The target is the NADH:ubiquinone oxidoreductase intermediate-associated protein 30 domain-containing protein from Paraglaciecola.

Target sequence: MNLFKINENDSWQSVNDGVMGGVSKSQLSHVDKLAVFSGHVSLENNGGFASVNRRVFVSNVRDETQVSIRVMGDGKRYQFRLKAASEKGAPSYGVGFTTEANEWQTFHFKLSEFKATLRGKKVLDAPPLNWLEVKQLGFLISDRQEGDFCLLIDSITLDE

Starting binder: YPDDQETFADAIAAIQADPRSVDAVYDRWKRRYERRVAAGLTGPETKDIKTHVNTLGVIRRYIARRQQ

In silico complex, binder last:
């Protein structure tokens, strides 16, 4: 199942550190079938993260199904993120991956590898994540990685 | 050099608006990198610019393949 279709009308939304007074910026732009997650991470005003997310609809998959992402990064570390509920106060789930600059890499993730956080803090006793409840996916850069960043995204696929 | 004020996000936005601009965008970023090397600037900023030049090269080849 391909979770990444460029012709969908749902727009990517940036969620950056501006709510904490930070000045980091990000966007996801499409160049034909290729998605480009890019921007600038600033550490000013206790900031230091940038992210993008969008809505998804997942059906007819088992929780043992892995997700695969095909990306080319800049040597920086990123997270792939999932959110099951859209309510305020619900945790978000993330898994980290490290890119080799200008190399195409495919990463495979089980649901068990995702770690729950809320507003950047670890959440103990978060409910187990399942695919049928996933409502959003996204990408995040943090870990005080100040500067310009770019992640090329070719595909996001549920391995059936 | 006025083009050196361009952010990488601005470069990507230009290509998204008009994919035919990719050669010009790639060339100005490549020249920016080359000028920094010629000036002996070898720090993290120059390394980041090189990474962006290589990324633009990938996007350029991707666009070229899609037009065939």
């Amino acid at each position: 199942m391909n979770l990444f279709k460029i012709n969908e009308n749902d727009s990517w939304q940036s969620v950056n550190d501006g709510v904490m007074g930070g000045v980091s910026k990000s966007q996801l732009s499409h160049v034909d079938k290729l998605a480009v997650f890019s921007g600038h991470v600033s550490l000013e005003n206790n900031g230091g993260f940038a992210s993008v997310n969008r809505r998804v609809f997942v059906s007819n998959v088992r929780d043992e199904t892995q997700v695969s992402i095909r990306v080319m990064g800049d040597g920086k570390r990123y997270q792939f993120r999932l959110k099951a509920a859209s309510e305020k106060g619900a945790p978000s789930y993330g898994v980290g991956f490290t890119t080799e600059a200008n190399e195409w890499q495919t990463f495979h993730f089980k649901l068990s590898e995702f770690k729950a956080t809320l507003r950047g803090k670890k959440v103990l006793d978060a409910p187990p994540l399942n695919w049928l409840e996933v409502k959003q996916l996204g990408f995040l850069i943090s870990d005080r990685q100040e500067g310009d960043f770019c992640l090329l995204i070719d595909s996001i696929t549920l391995d059936e | 050099y006025p083009d050196d004020q361009e952010t990488f996000a601005d470069a990507i936005a230009a290509i998204q608006a008009d994919p035919r601009s990719v050669d010009a965008v790639y060339d100005r970023w490549k020249r920016r990198y080359e000028r920094r090397v010629a000036a002996g600037l070898t720090g993290p900023e120059t390394k980041d610019i090189k990474t962006h030049v290589n990324t633009l090269g990938v996007i350029r080849r991707y666009i070229a393949r899609r037009q065939q």

All structures and outcomes here are computed predictions, untested by experiment.

## Mutant 1: I12V

The template, meaning the best design so far, is initially the starting binder. Its I12, in helix 1, rests against target V36. Should we worry that I12V might wreck predicted binding?

No, it seems to leave predicted binding alone, and the template stays. Valine still reaches V36, so the missing methyl group is probably dispensable.

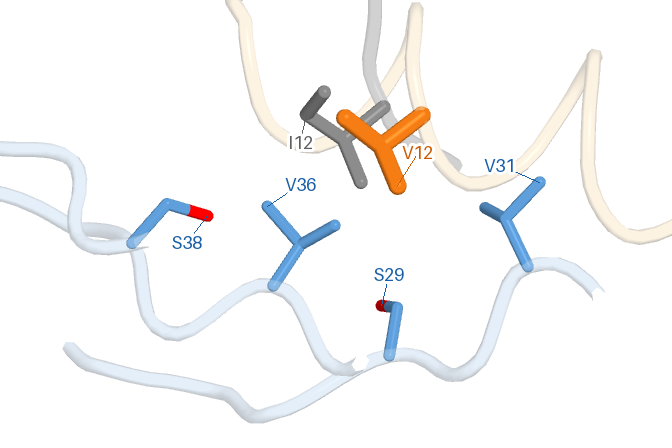
I12V near target V31 and V36, with the old side chain gray, the new one orange and target residues blue. Dashes in these pictures mark polar contacts in a single prediction; the discussion ignores those that don't recur across predictions.

## Mutant 2: N54W/T55E

In binder helix 3, N54 and T55 both hydrogen-bond to target loop residue N102, and T55 also touches target L152. Does N54W/T55E bring about stronger predicted binding than the template's?

No, predicted binding weakens sharply. The binder cannot be placed reliably, so its new contacts are unknown. Tryptophan's bulk or a charge beside hydrophobic L152 could be responsible.

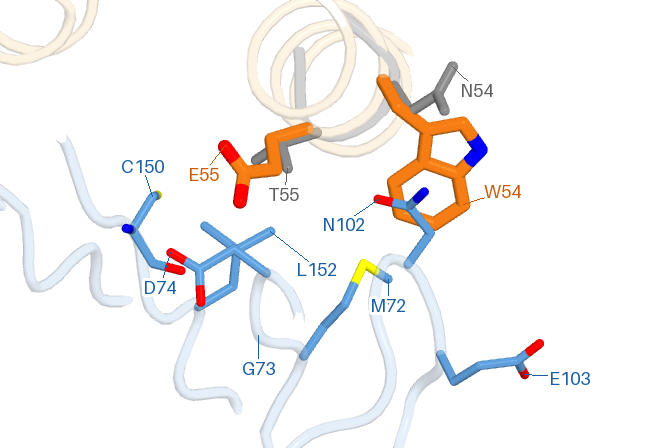
N54W/T55E with target D74, N102 and L152.

## Mutant 3: Y62F/R66H

Further along helix 3, Y62 leans on target L34, while R66 forms a salt bridge with target D32 near the like-charged K33. How does Y62F/R66H stack up against the template on predicted binding?

Far behind it. F62 keeps the L34 contact and H66 hydrogen-bonds to D32, but the salt bridge goes, as do hydrogen bonds from binder Q16 and T55. These distant losses suggest the binder shifts, though either change could be the cause.

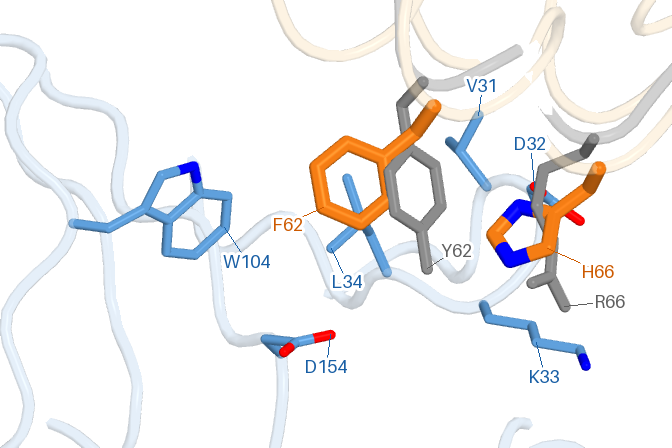
Y62F/R66H with target D32, K33 and L34.

## Mutant 4: A9M

Binder A9, in helix 1, only grazes target Q27 and S38. Assume A9M is introduced. Is binding predicted to drop?

No, it is predicted to rise, and this mutant becomes the template. M9 lies across target K25, S26, Q27, S38 and G39, with a backbone hydrogen bond to Q27. Its long, flexible side chain probably covers strand surface that alanine leaves bare.

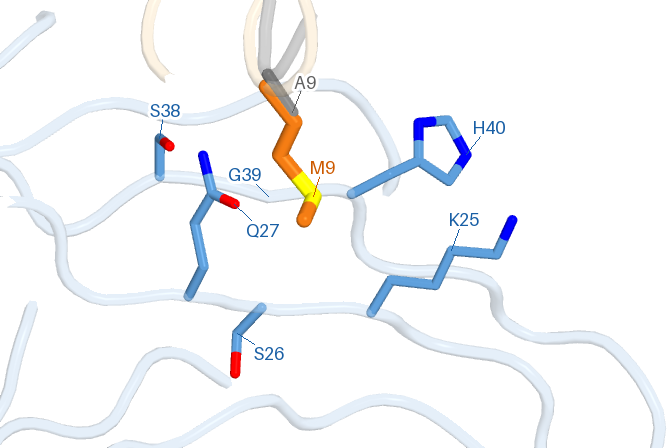
A9M with target K25, Q27, S38 and G39.

## Mutant 5: I12W/Y62R

Binder I12 touches target V36, and Y62 now lies against target D32, K33 and L34. Is there reason to fear that I12W/Y62R will wreck predicted binding?

No, it is expected to enhance it, and both changes enter the template. W12 contacts target V31 and V36 and hydrogen-bonds to S29. R62 keeps L34 and forms a salt bridge with target D154, despite the nearby positive R70, while binder R65 pairs with target D32. Broader hydrophobic cover and charge pairing may both help.

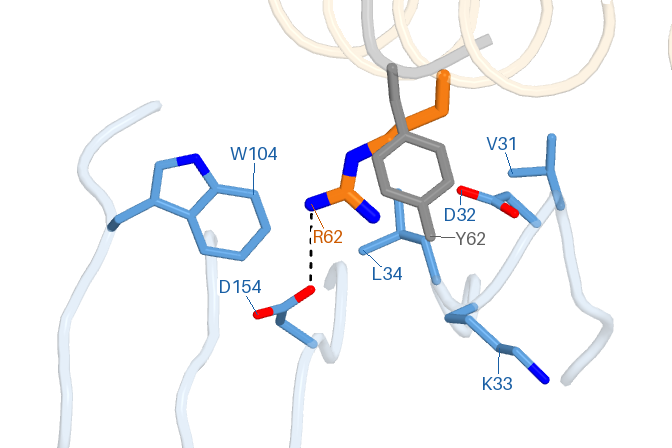
Y62R with target D32, L34 and D154.

## Mutant 6: Q16R/R65F

Binder Q16 hydrogen-bonds to target S29, and R65 has its salt bridge with target D32. Does Q16R/R65F strengthen predicted binding?

No, predicted binding weakens, and the template stays. R16 bonds to target Q27 instead, while F65 finds no lasting partner. Either the redirected hydrogen bond or the lost charge pair might explain it.

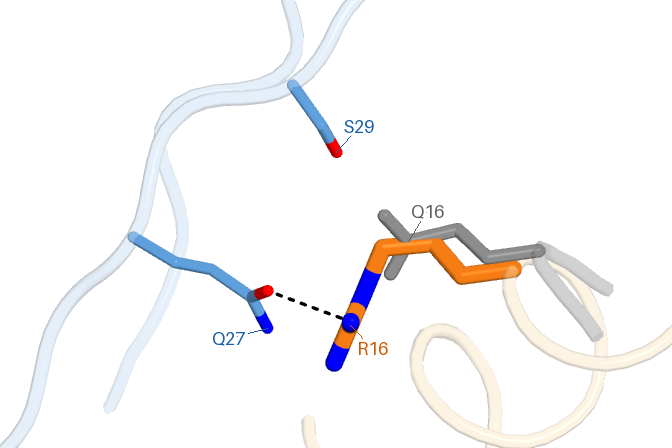
Q16R with target Q27 and S29.

## Mutant 7: T51N

Binder T51, in helix 3, sits against target D74 and makes a backbone hydrogen bond with target N102. Where does T51N stand against the template on predicted binding?

Behind it. N51 hydrogen-bonds to N102 and the D74 backbone, but binder T55 loses its bond to N102 and R65 its salt bridge. The new bonds may come at the price of a poorer seat for helix 3.

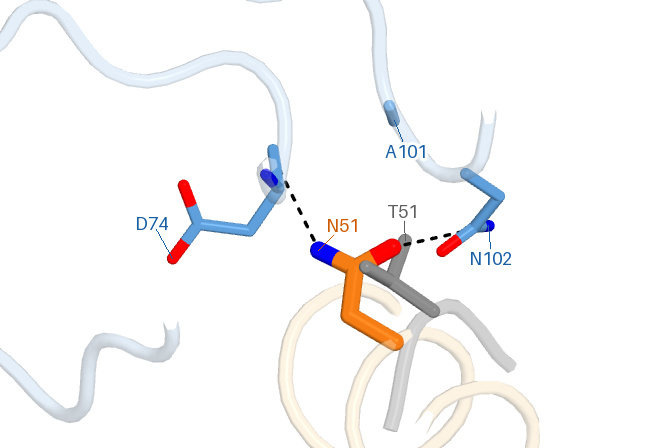
T51N with target D74, A101 and N102.

## Mutant 8: A13S

Binder A13, in helix 1, has no lasting contact with the target. Suppose A13S is made. Is binding predicted to fall?

No, it is predicted to stay level, and the template is kept. S13 merely brushes target Q27, probably too lightly to matter.

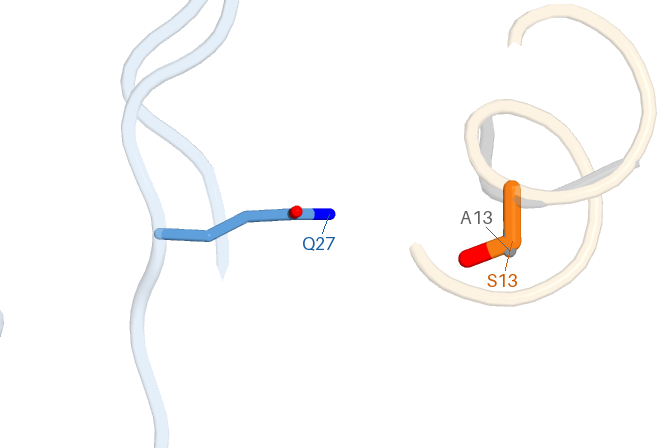
A13S with target Q27.

## Mutant 9: I59Y/R65N

Binder I59, in helix 3, lightly touches target V31 and V36, and R65 pairs with target D32. Should we be concerned that I59Y/R65N might ruin predicted binding?

Yes, binding is predicted to worsen greatly, and no dependable bound arrangement emerges. Tyrosine may be too large for this hydrophobic spot, and asparagine cannot form a salt bridge, but their effects cannot be separated.

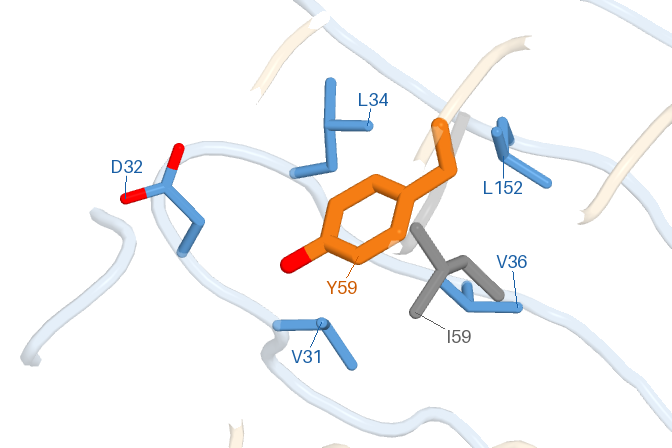
I59Y with target V31, V36 and L152.

## Mutant 10: Q16L/N54L

Binder Q16 and N54 hydrogen-bond to target S29 and N102, respectively. Does Q16L/N54L yield stronger predicted binding than the template's?

No, it is computed to be weaker. Each leucine touches the same partner but cannot hydrogen-bond through its side chain, and binder W12 also loses its bond to S29. At least one of these sites probably prefers a polar group.

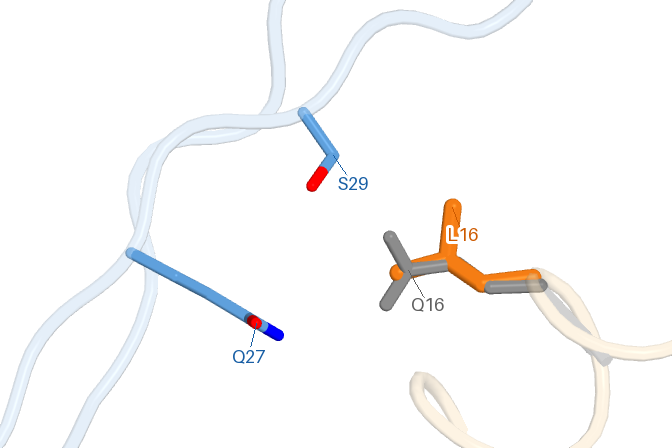
Q16L with target Q27 and S29.

## Mutant 11: M9Q/N54T

Binder M9 now rests on target K25 and G39, while N54 bonds to target N102. How does M9Q/N54T compare with the template on predicted binding?

Roughly level, so the template stays. Q9 touches G39 and hydrogen-bonds to its backbone, and T54 keeps a bond to N102. Binder W12 and T55 lose hydrogen bonds, yet the replacements seem to preserve enough reach and polarity.

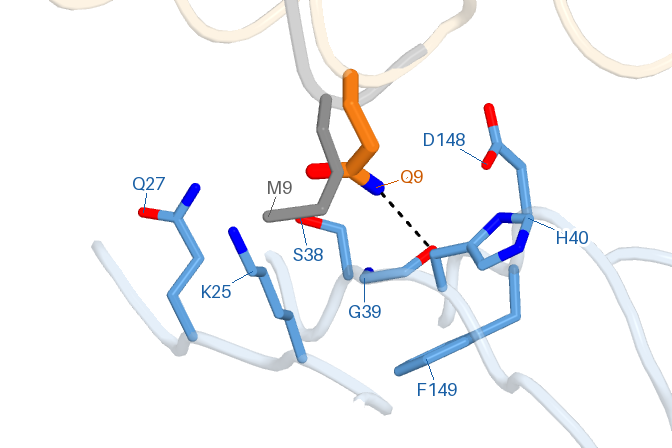
M9Q with target K25, Q27 and G39.

## Mutant 12: M9A/T51N

Binder M9 covers target K25 and G39, and T51 meets target D74 and N102. Assume M9A/T51N is introduced. Is binding predicted to drop?

Yes, it is predicted to drop steeply. A9 loses its hold on the target, and although N51 bonds to N102, the T55 and R65 interactions vanish again. T51N alone costs less on this template, so shortening residue 9 probably adds to the damage.

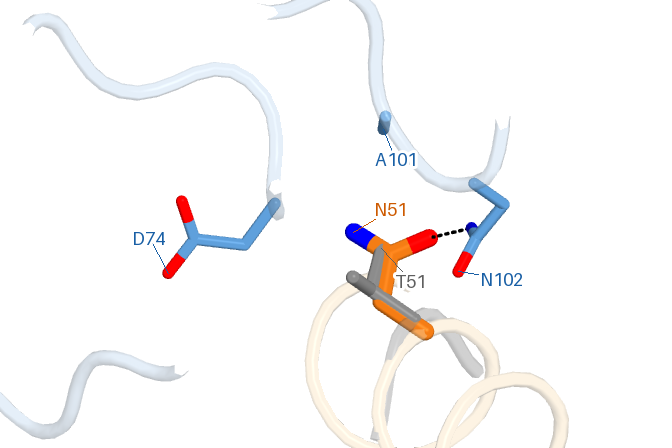
T51N with target D74, A101 and N102.

## Mutant 13: Q16S/R66E

Binder Q16 bonds to target S29, and R66 now simply leans on target D32. Should we worry that Q16S/R66E might spoil predicted binding?

No, the prediction is for tighter binding, and this becomes the template. S16 hydrogen-bonds to the backbone of target H30, and binder M9 regains its backbone bond to target Q27. A small polar residue may let helix 1 settle better, though neither change is tested alone. E66 lies near the like-charged D32, so its contacts do not explain the gain.

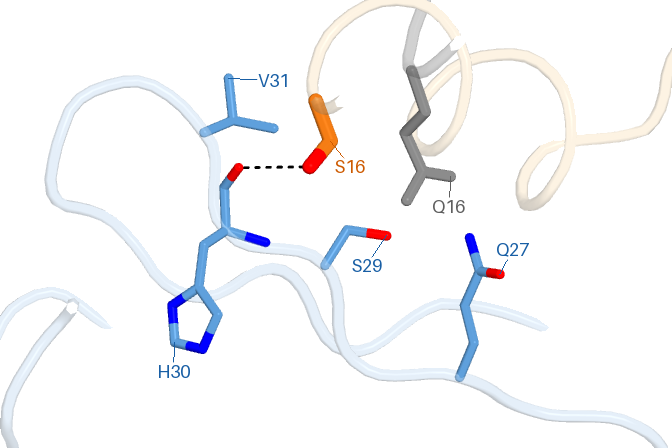
Q16S with target S29, H30 and V31.

## Mutant 14: A13S

In this template, binder A13 grazes target Q27 and S29. Does A13S bring about stronger predicted binding?

No, predicted binding weakens. S13 hydrogen-bonds to Q27, but binder F8 leaves target D148 and F149 for S38 and C150, and W12 loses C150. With residue 13 now nearer the target, a previously neutral change may nudge the helix.

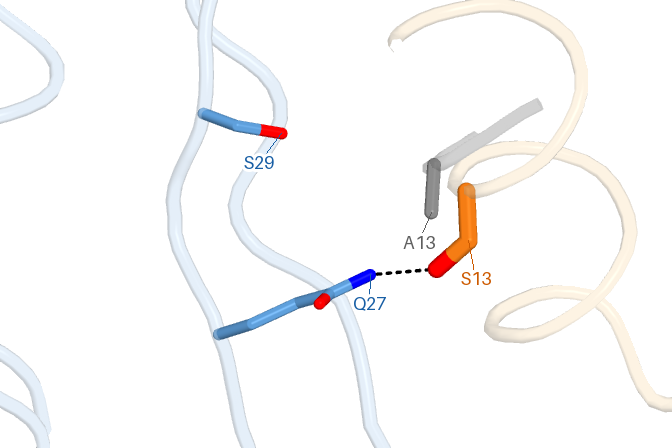
A13S with target Q27 and S29.

## Mutant 15: W12L/E66K

Binder W12 spans target V36 and C150, and E66 sits near target D32. How does W12L/E66K measure up to the template on predicted binding?

Far behind it. L12 keeps only V36, K66 lies near the positive target K33, and binder D48 loses a salt bridge to target K76. Reduced packing and repulsion from K33 are both plausible causes.

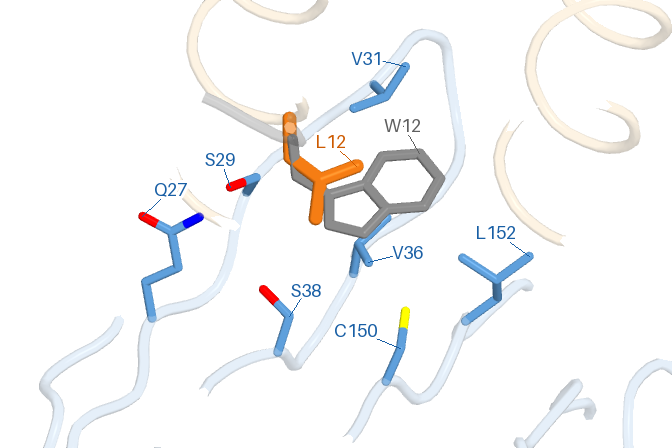
W12L with target V36, S38 and C150.

## Mutant 16: W12I/A13S

Binder W12 contacts target V36 and C150, while A13 skims target Q27 and S29. Suppose W12I/A13S is made. Is binding predicted to decline?

No, it is predicted to hold level, and the template stays. I12 touches V36, S13 bonds to Q27, and binder V58 gains target W104 and L152. Since A13S alone is unfavorable here, isoleucine may accommodate it better than tryptophan does. The D48 salt bridge is lost here too, so that loss alone is unlikely to explain mutant 15.

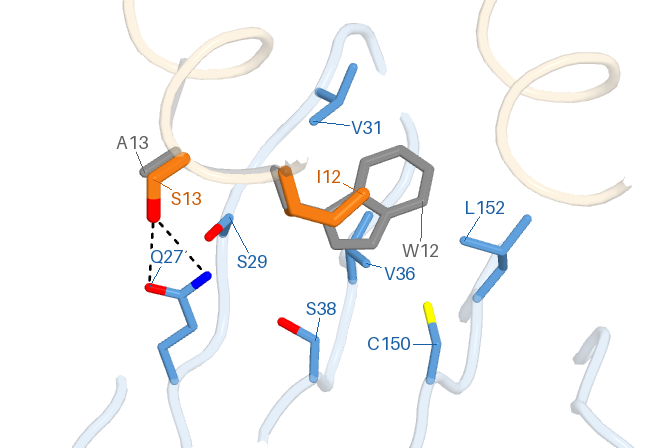
W12I/A13S with target Q27, V36 and C150.

## What the target wants

The best design overall is mutant 13, carrying A9M/I12W/Q16S/Y62R/R66E. It is predicted to bind far better than the starting binder, with a confidently modelled interface.

Final binder: YPDDQETFMDAWAAISADPRSVDAVYDRWKRRYERRVAAGLTGPETKDIKTHVNTLGVIRRRIAREQQ

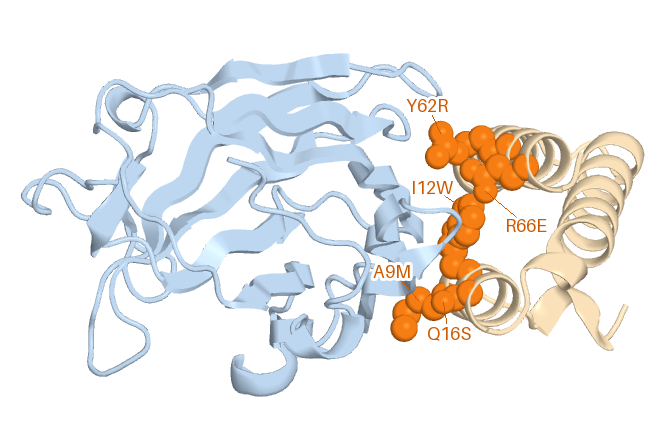
The final complex, with the target pale blue, the binder pale orange and side chains that differ from the start as orange spheres.

On binder helix 1, the predictions favor a long side chain at 9 over target K25 to Q27 and G39: methionine, or possibly glutamine. Position 12 suits a hydrophobic residue on target V36, though tryptophan is not essential. Alanine is the safer choice at 13, and small, polar serine fits at 16, beside target H30. Binder F8 and I15, never varied, add packing on target F149 and V31.

On helix 3, the predictions favor threonine at 51 and modestly sized polar residues at 54 and 55, around target N102. Binder V58 and I59 supply hydrophobic contact with target M72 and L152. Arginine fits at 62, finally pairing with target D32, and is worth keeping at 65. Glutamate at 66 accompanies a gain that its contacts leave unexplained.

The predictions argue against alanine at 9 and asparagine at 51. On the weaker evidence of paired changes, they also discourage bulky rings at 54 or 59, a negative charge at 55, leucine in place of the polar residues at 16 and 54, and W12L combined with E66K.